Designing a helical minibinder for AmpE

A tryptophan, with its broad double ring, marks one end of a helical site on AmpE, a beta-lactamase regulator from Enterobacterales. Beyond it lie phenylalanines, leucines and a methionine, bordered by arginines.

Target sequence: MENRSDNVTESDDLPLRLLRQTLASWRFILLFIAPPMAWTLLTVAPGPARALIALWCGAAGFGCWRLWLDARYFALIDEQNNRRAGEALAEIWQREQLASLSLTQRQQGALRQLRRTMYATAALWLTWLAMLWLS

Starting binder: SEIEEELDEIKEKAGKLFKKFIDNYEDKEALKEIFEEYVALEEEGLKFYDKVMNLPDSPENFALMAVSHLGLAFIFFQIAFIYHKIAEKLL

Predicted starting complex, target first:
């Protein structure tokens, strides 16, 4: 949407824009896991090393999926509808605690998930580079 | 080639911007400017990626796609990392 006439100041928009861009980076994480995954599938026989790469790919991929969900979630939520959205999340994930979280707490939870996803991605690359070094 | 040169220019911009981030990490107002510069870098990288992925199919262009994918992967991961660090500081 190109509408610049909404009268929202830059400082009022910045936290939301920063959160959106940060969560949307799940796309970049998927791009980054592709080289180790492709190399391993094309060149490495089934075994412990390939299993370890698959583990990290799965962890990073799951994290990216959660970030995609979080990005969609925060596109629809504001302070006015946070409780209703929390109740839906609690039902979906079978965790009643999600129904009572403040918007800030939900944002911090999403950022923690991003950090975990980046750790899994780093582990993937370290594992892959170690395999290349030792081979 | 012209594609490889454009990729190298984007890498250079990414490196300079990363140094600017490191040098200004404690200055929240500077981080707001740096965030906008990273948004611009992301847009440049995405335009470049789209250009490369729409090249006509050929062995030469497939090689350029593969090299560009790898180079852009590092750049976009840097962008993701920096967004995360700026978010930790400002949010």
């Amino acid at each position: 949407m190109e509408n610049r006439s909404d009268n929202v100041t830059e400082s009022d928009d910045l936290p939301l824009r920063l959160l959106r861009q940060t969560l949307a980076s799940w796309r970049f994480i998927l791009l980054f896991i592709a080289p180790p995954m492709a190399w391993t599938l094309l060149t490495v026989a089934p075994g412990p090393a390939r299993a370890l790469i698959a583990l990290w790919c799965g962890a990073a991929g799951f994290g990216c999926w959660r970030l995609w969900l979080d990005a969609r979630y925060f596109a629809l939520i504001d302070e006015q509808n946070n409780r209703r959205a929390g109740e839906a999340l609690a039902e979906i994930w079978q965790r009643e605690q999600l129904a009572s979280l403040s918007l800030t707490q939900r944002q911090q939870g999403a950022l923690r998930q991003l950090r975990r996803t980046m750790y899994a991605t780093a582990a993937l690359w370290l594992t892959w580079l170690a395999m290349l070094w030792l081979s | 080639s012209e594609i490889e040169e454009e990729l190298d220019e984007i890498k250079e911009k990414a490196g300079k911007l990363f140094k600017k981030f490191i040098d200004n990490y404690e200055d929240k107002e500077a981080l707001k400017e740096i965030f906008e510069e990273y948004v611009a870098l992301e847009e440049e990288g995405l335009k470049f990626y789209d250009k490369v992925m729409n090249l006509p199919d050929s062995p030469e262009n497939f090689a350029l796609m593969a090299v560009s994918h790898l180079g852009l992967a590092f750049i976009f991961f840097q962008i993701a990392f920096i967004y995360h660090k700026i978010a930790e500081k400002l949010l």

The 91-residue binder faces this site with its second and third helices. None of these binders has been made or tested, so all structures and binding effects are predictions. Each variant edits the working design, meaning the best binder so far, and edited positions always belong to the binder.

Variant 1. Problem: The edits are F to Y at position 35 in helix 2 and A to S at position 87 in helix 3. The phenylalanine touches target L14, R17, L18 and Q21, and the alanine meets target L18 and L111. Which way does predicted affinity move? Solution: Downward, so the starting design stays. Both replacements keep those neighbours and the serine hydrogen-bonds to target T22, but binder V39 and F81 lose target Q21 and M118, respectively. Burying hydroxyls among leucines may cost more than the new bond repays, though either edit could be responsible.

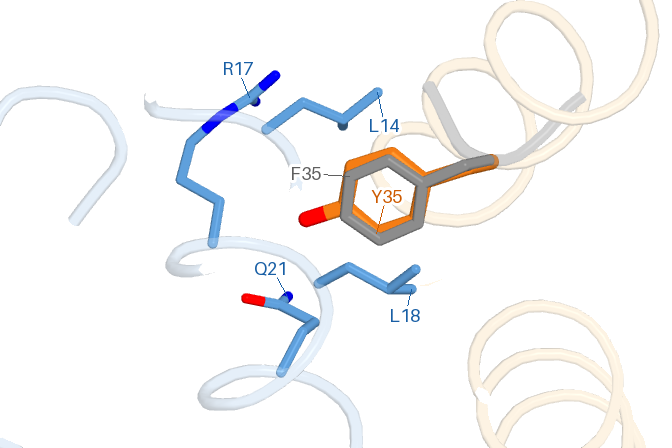
F to Y at position 35, with the old side chain gray, the new one orange, and target L14, R17, L18 and Q21 blue. These views use one predicted model apiece and draw its polar contacts as dashes; only those that persist from model to model count as bonds in the text.

Variant 2. Problem: Binder H69, in helix 3, rests against target L31. Does H to Y at position 69 confer improved recognition? Solution: Yes, predicted recognition improves greatly, and this becomes the working design. The tyrosine still touches target L31, hydrogen-bonds to its backbone and reaches target P35. Its greater length probably lets the ring cover nonpolar surface while the hydroxyl finds a partner.

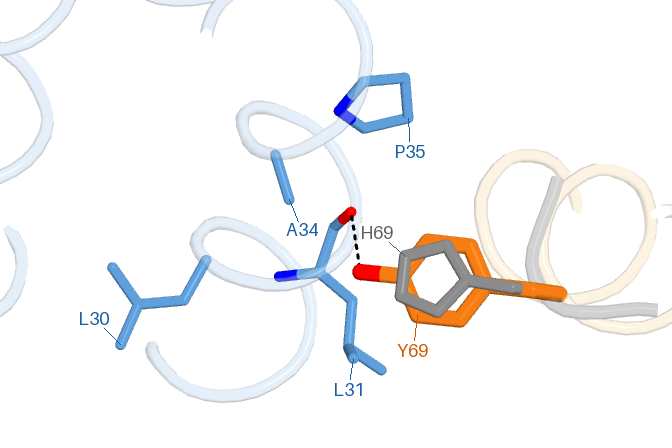
H to Y at position 69, beside target L30, L31, A34 and P35.

Variant 3. Problem: The edits are E to K at position 36 in helix 2 and Y to V at position 83 in helix 3. The glutamate forms a salt bridge with target R17, while the tyrosine lies against target Q21 and T22, with a backbone hydrogen bond to the latter. Is the effect on affinity enhancing, neutral or detrimental? Solution: Strongly detrimental in the prediction, and both edits are dropped. The lysine finds no lasting partner, and the valine only rests against target T22. Among other shifts, binder E42 loses its salt bridge to target R27. Charge repulsion and the missing ring may both contribute.

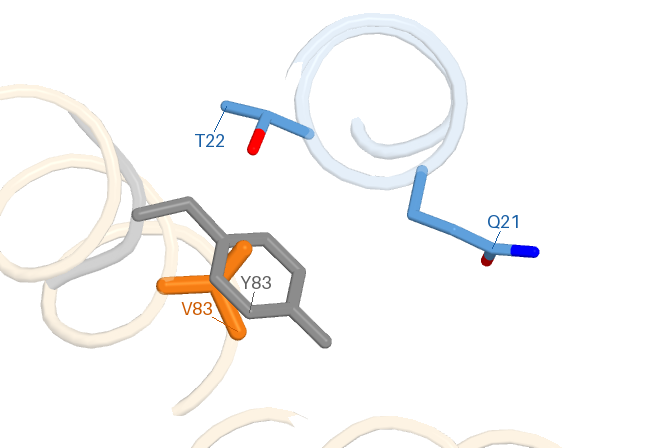
Y to V at position 83, beside target Q21 and T22.

Variant 4. Problem: Binder H84 in helix 3 touches target L114, R115 and M118, and the binder's terminal L91 touches target P15, L18 and L19. Where does predicted affinity go with H to F at position 84 and L to I at position 91? Solution: Upward, and both edits enter the working design. The phenylalanine keeps the histidine's neighbours and adds target L111, while the isoleucine retains target P15 and L19. A nonpolar ring plausibly suits this greasy patch better, but neither edit is tried alone.

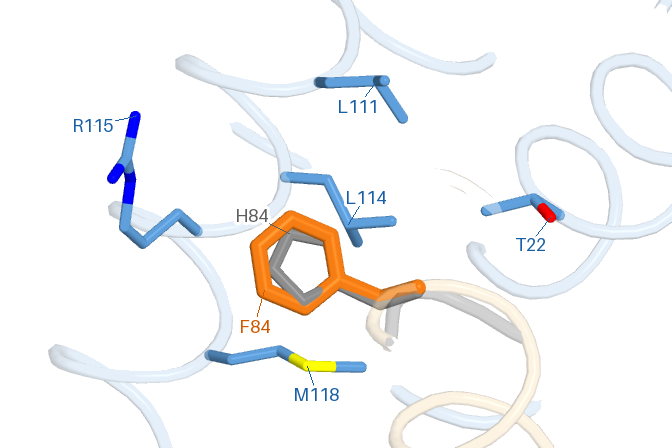
H to F at position 84, among target T22, L111, L114, R115 and M118.

Variant 5. Problem: In helix 3, binder Y69 bonds to the backbone of target L31 and touches L31 and P35, while binder F77 sits among target I29, F32, M118 and T121. Do Y to F at position 69 and F to Y at position 77 improve recognition? Solution: No, modelled recognition worsens sharply, and neither is kept. Position 69 keeps its packing but loses the hydrogen bond. Position 77 gains a bond to the backbone of target M118 and loses I29. Removing a useful hydroxyl, crowding one into a nonpolar pocket, or both could explain the decline.

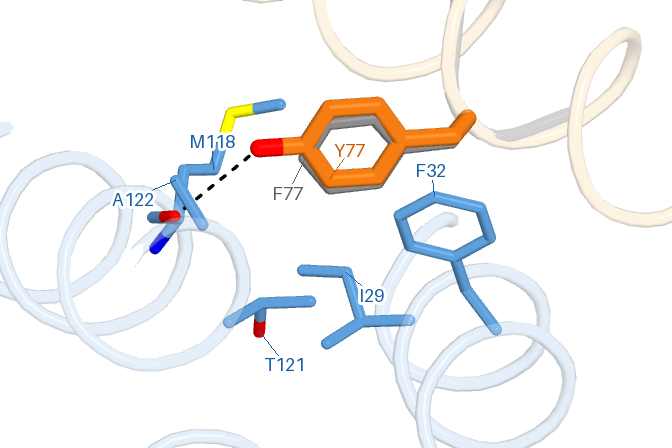
F to Y at position 77, among target I29, F32, M118, T121 and A122.

Variant 6. Problem: Binder F48, in helix 2, has no lasting contact with AmpE. Is F to L at position 48 enhancing, neutral or detrimental? Solution: About neutral for predicted affinity, so the working design stands. The leucine also stays off the target, which probably explains the tolerance. Binder Y49 settles against target L31 without evident benefit.

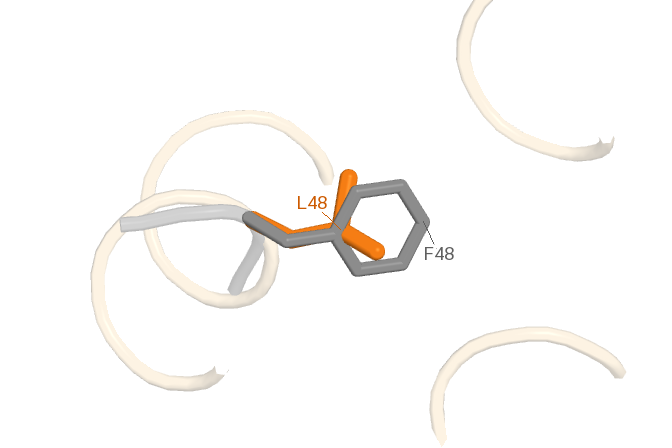
F to L at position 48, with no target residue near enough to draw.

Variant 7. Problem: Binder Y49, in helix 2, only grazes target L31. In which direction does predicted affinity move with Y to F at position 49? Solution: It stays roughly put, and the edit is not adopted. The phenylalanine makes no persistent target contact, suggesting that the hydroxyl contributes little at this fringe.

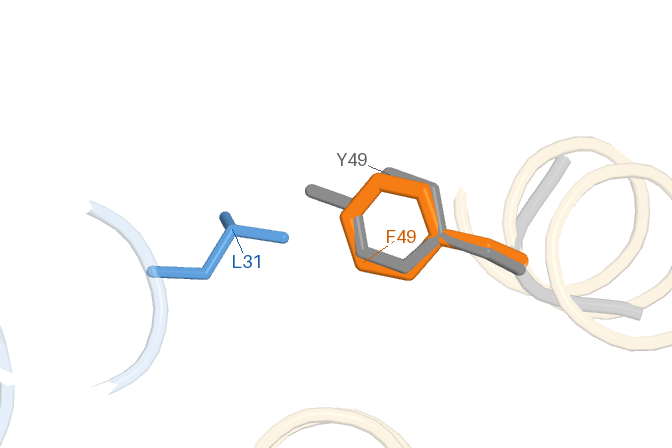
Y to F at position 49, near target L31.

Variant 8. Problem: Binder F77 occupies the pocket of target I29, F32, M118 and T121, and binder Y83 engages target Q21 and T22. Do F to L at position 77 and Y to E at position 83 confer better recognition? Solution: No, predicted recognition is far worse, and both are discarded. The binder cannot be placed reliably, so its new contacts are unknown. Trading large rings for a smaller side chain and a charge may strip helix 3 of important packing.

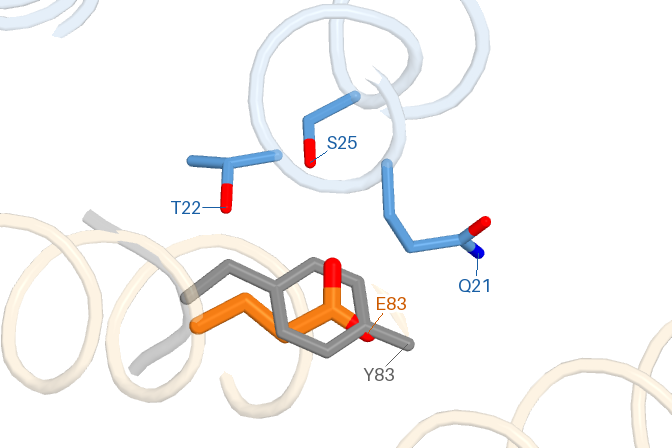
Y to E at position 83, with target Q21, T22 and S25.

Variant 9. Problem: The edits span all three helices: I to E at position 22, L to F at position 41, Y to F at position 49 and G to H at position 71. Of the old residues, only the tyrosine brushes the target, at L31. Is the set enhancing, neutral or detrimental? Solution: Essentially neutral for computed affinity, and it is not carried forward. Binder F49 still skims target L31, the other replacements stay clear, and binder F81 loses target M118. These positions seem peripheral to the interface.

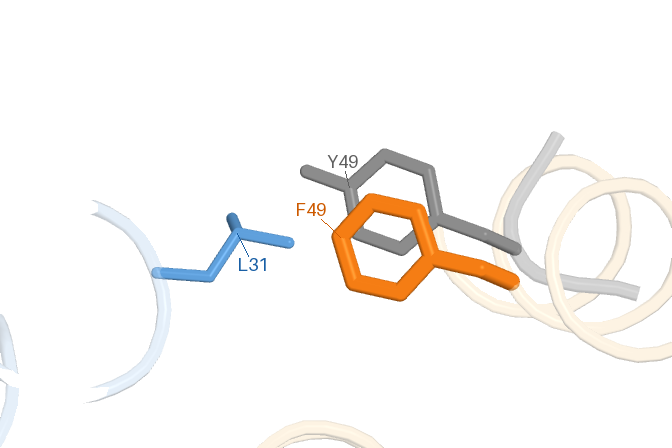
Y to F at position 49, shown with target L31.

Variant 10. Problem: Binder F74, in helix 3, lies against target F32 and the tryptophan, W125. Which way does predicted affinity shift with F to N at position 74? Solution: Downward, so the phenylalanine stays. The asparagine scarcely reaches target F32 and loses W125. A short, polar amide is probably a poor substitute for a ring against these aromatic partners.

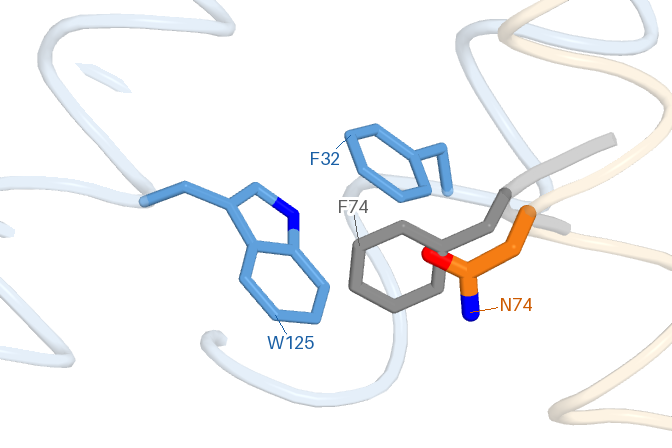
F to N at position 74, beside target F32 and W125.

Variant 11. Problem: Binder A73 in helix 3 touches target F32, and binder I91 touches target P15 and L19. Do A to L at position 73 and I to V at position 91 improve recognition? Solution: No, predicted recognition worsens, and the working design is unchanged. The leucine adds target L31 and P35, and the valine meets target P15, L18 and L111. However, binder Y69, F77 and F81 lose target P35, I29 and M118, respectively. Extra bulk at position 73 may displace its neighbours, though the valine could also be at fault.

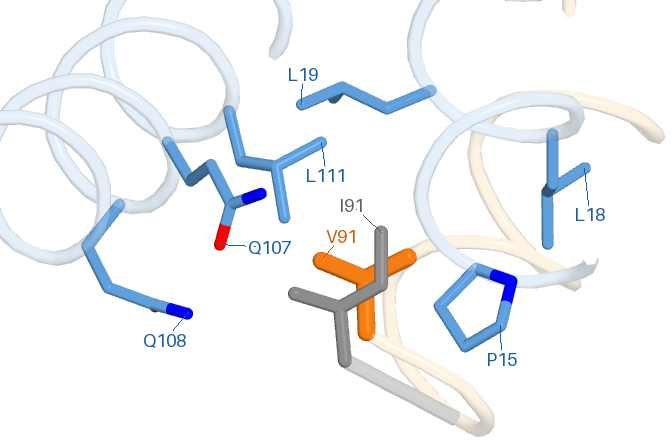
I to V at position 91, among target P15, L18, L19, Q107, Q108 and L111.

Variant 12. Problem: Binder E36 pairs with target R17, and binder I86 in helix 3 leans on target L18. Are E to Q at position 36 and I to K at position 86 together enhancing, neutral or detrimental? Solution: Severely detrimental to predicted affinity, so neither is retained. No trustworthy bound arrangement emerges from which to read contacts. Neutralizing a salt-bridge partner and putting a charge against a leucine are both plausible causes.

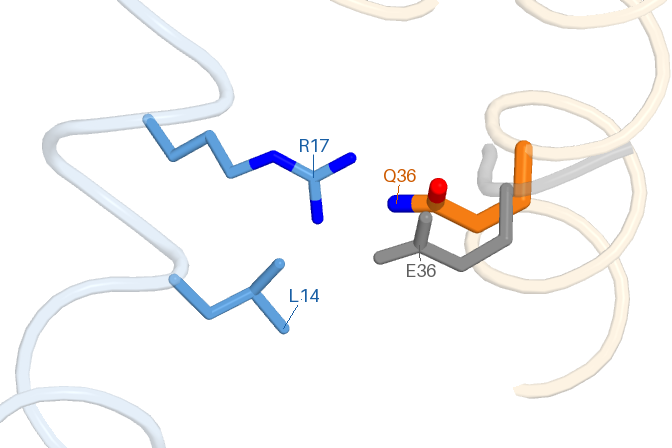
E to Q at position 36, overlaid on the working design's pose near target L14 and R17.

Variant 13. Problem: In helix 3, binder F74 contacts target F32 and W125, while binder A80 lightly brushes target S25 and M118. Where does predicted affinity move with F to V at position 74 and A to V at position 80? Solution: Downward, and both edits are set aside. Binder V74 keeps only a faint touch on target F32. Binder V80 presses against target S25, F28, I29 and M118, but binder F77 and F81 lose some packing and Y83 its hydrogen bond. Given variant 10, the missing ring is a likely cause, perhaps with crowding at position 80.

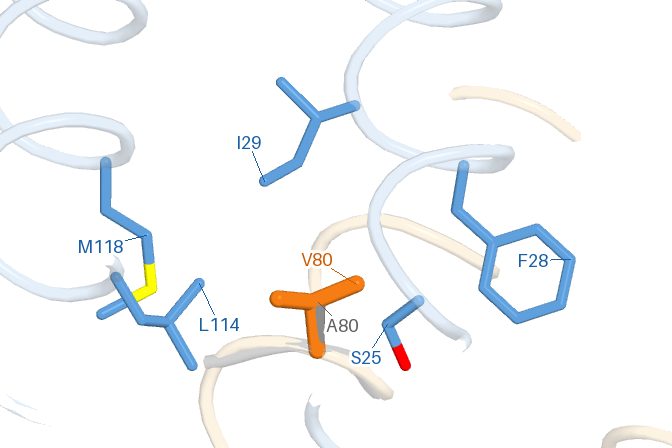
A to V at position 80, among target S25, F28, I29, L114 and M118.

Variant 14. Problem: The edits are L to F at position 41 in helix 2, D to L at position 57 in a loop, and, in helix 3, P to E at position 59 and G to H at position 71. None of the old residues consistently touches AmpE. Does the set confer improved recognition? Solution: Yes, predicted recognition improves, and all four join the working design. The replacements also stay off the target, so contacts do not explain the gain. An effect on the binder's own fold is possible. The edits at 41 and 71 also occur in neutral variant 9, which hints at 57 or 59 without isolating either.

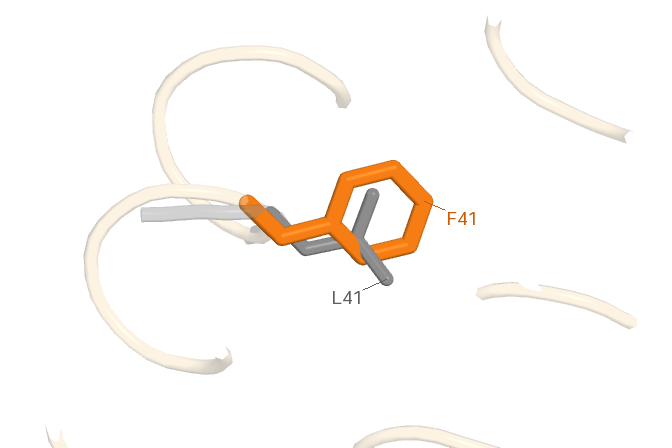
L to F at position 41, with no target residue within drawing range.

Variant 15. Problem: The edits are F to L at position 35, L to D at position 70, F to M at position 77 and A to N at position 87. In order, the old residues touch target L14, R17, L18 and Q21; target P35; target I29, F32, M118 and T121; and target L18 and L111. Is the effect enhancing, neutral or detrimental? Solution: Heavily detrimental to modelled affinity, and the set is rejected. The binder's placement becomes too uncertain to assign contacts. Removing rings while putting polar groups on nonpolar surfaces probably undermines the fit, but no single edit can be blamed.

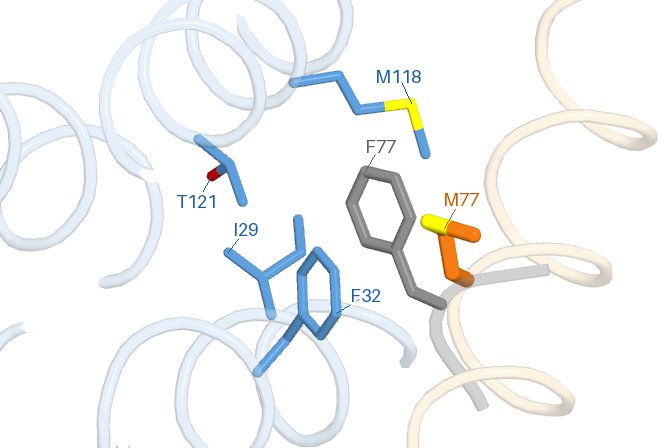
F to M at position 77, overlaid on the working design's pose among target I29, F32, M118 and T121.

Variant 16. Problem: Binder A80 just reaches target S25, F28 and M118. Which way does predicted affinity move with A to M at position 80? Solution: Hardly at all, so the alanine remains. The methionine fits against target S25, I29 and M118, but binder F77 gives up target I29 and M118, and binder Y83 loses its hydrogen bond. The gains and losses appear to cancel.

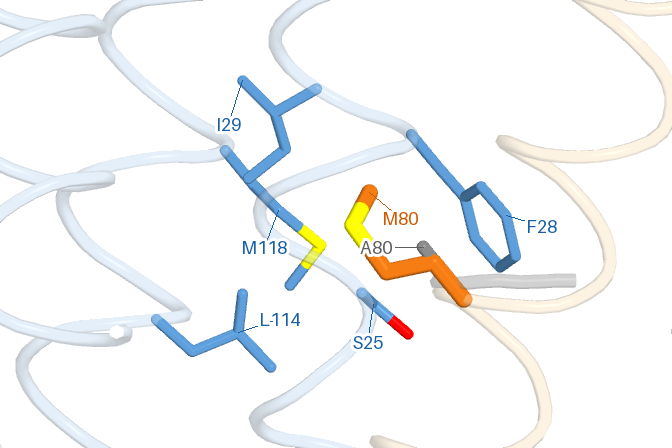
A to M at position 80, among target S25, F28, I29, L114 and M118.

The best design overall is variant 14, which also carries the edits of variants 2 and 4. It is predicted to bind far better than the start, and its interface is modelled with confidence.

Final binder: SEIEEELDEIKEKAGKLFKKFIDNYEDKEALKEIFEEYVAFEEEGLKFYDKVMNLPLSEENFALMAVSYLHLAFIFFQIAFIYFKIAEKLI

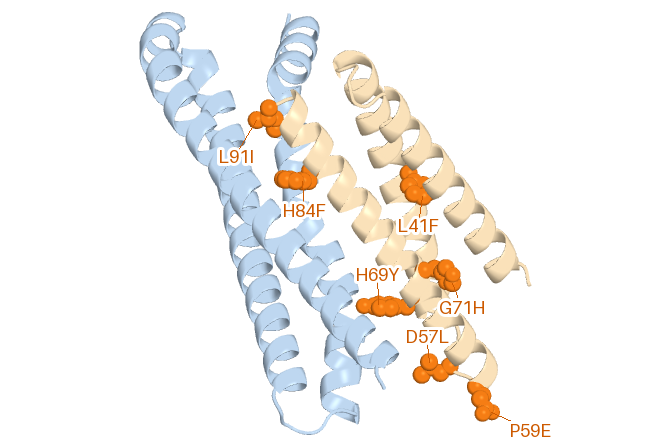
The whole final complex, with the target pale blue, the binder pale orange and side chains that differ from the start as orange spheres.

The predictions favor a binder whose third helix presents an aromatic face to AmpE. The clearest single gain is tyrosine at position 69, which reaches the backbone of target L31. Phenylalanine is preferred at position 74, against target F32 and W125. Combined edits support, less directly, phenylalanine at 35, 77 and 84 and tyrosine at 83. The favored design also keeps nonpolar side chains at 86, 87, 90 and 91 around target L18, and leucine at 70 against target P35. Its glutamates at 36, 42 and 88 pair with target R17, R27 and R115, respectively.

Alanine appears sufficient at positions 73 and 80, where variants with larger side chains gain contacts while their neighbours lose them. The predictions caution against shrinking the central rings, removing the negative charge facing target R17, or placing polar groups against the target's leucine-rich patch.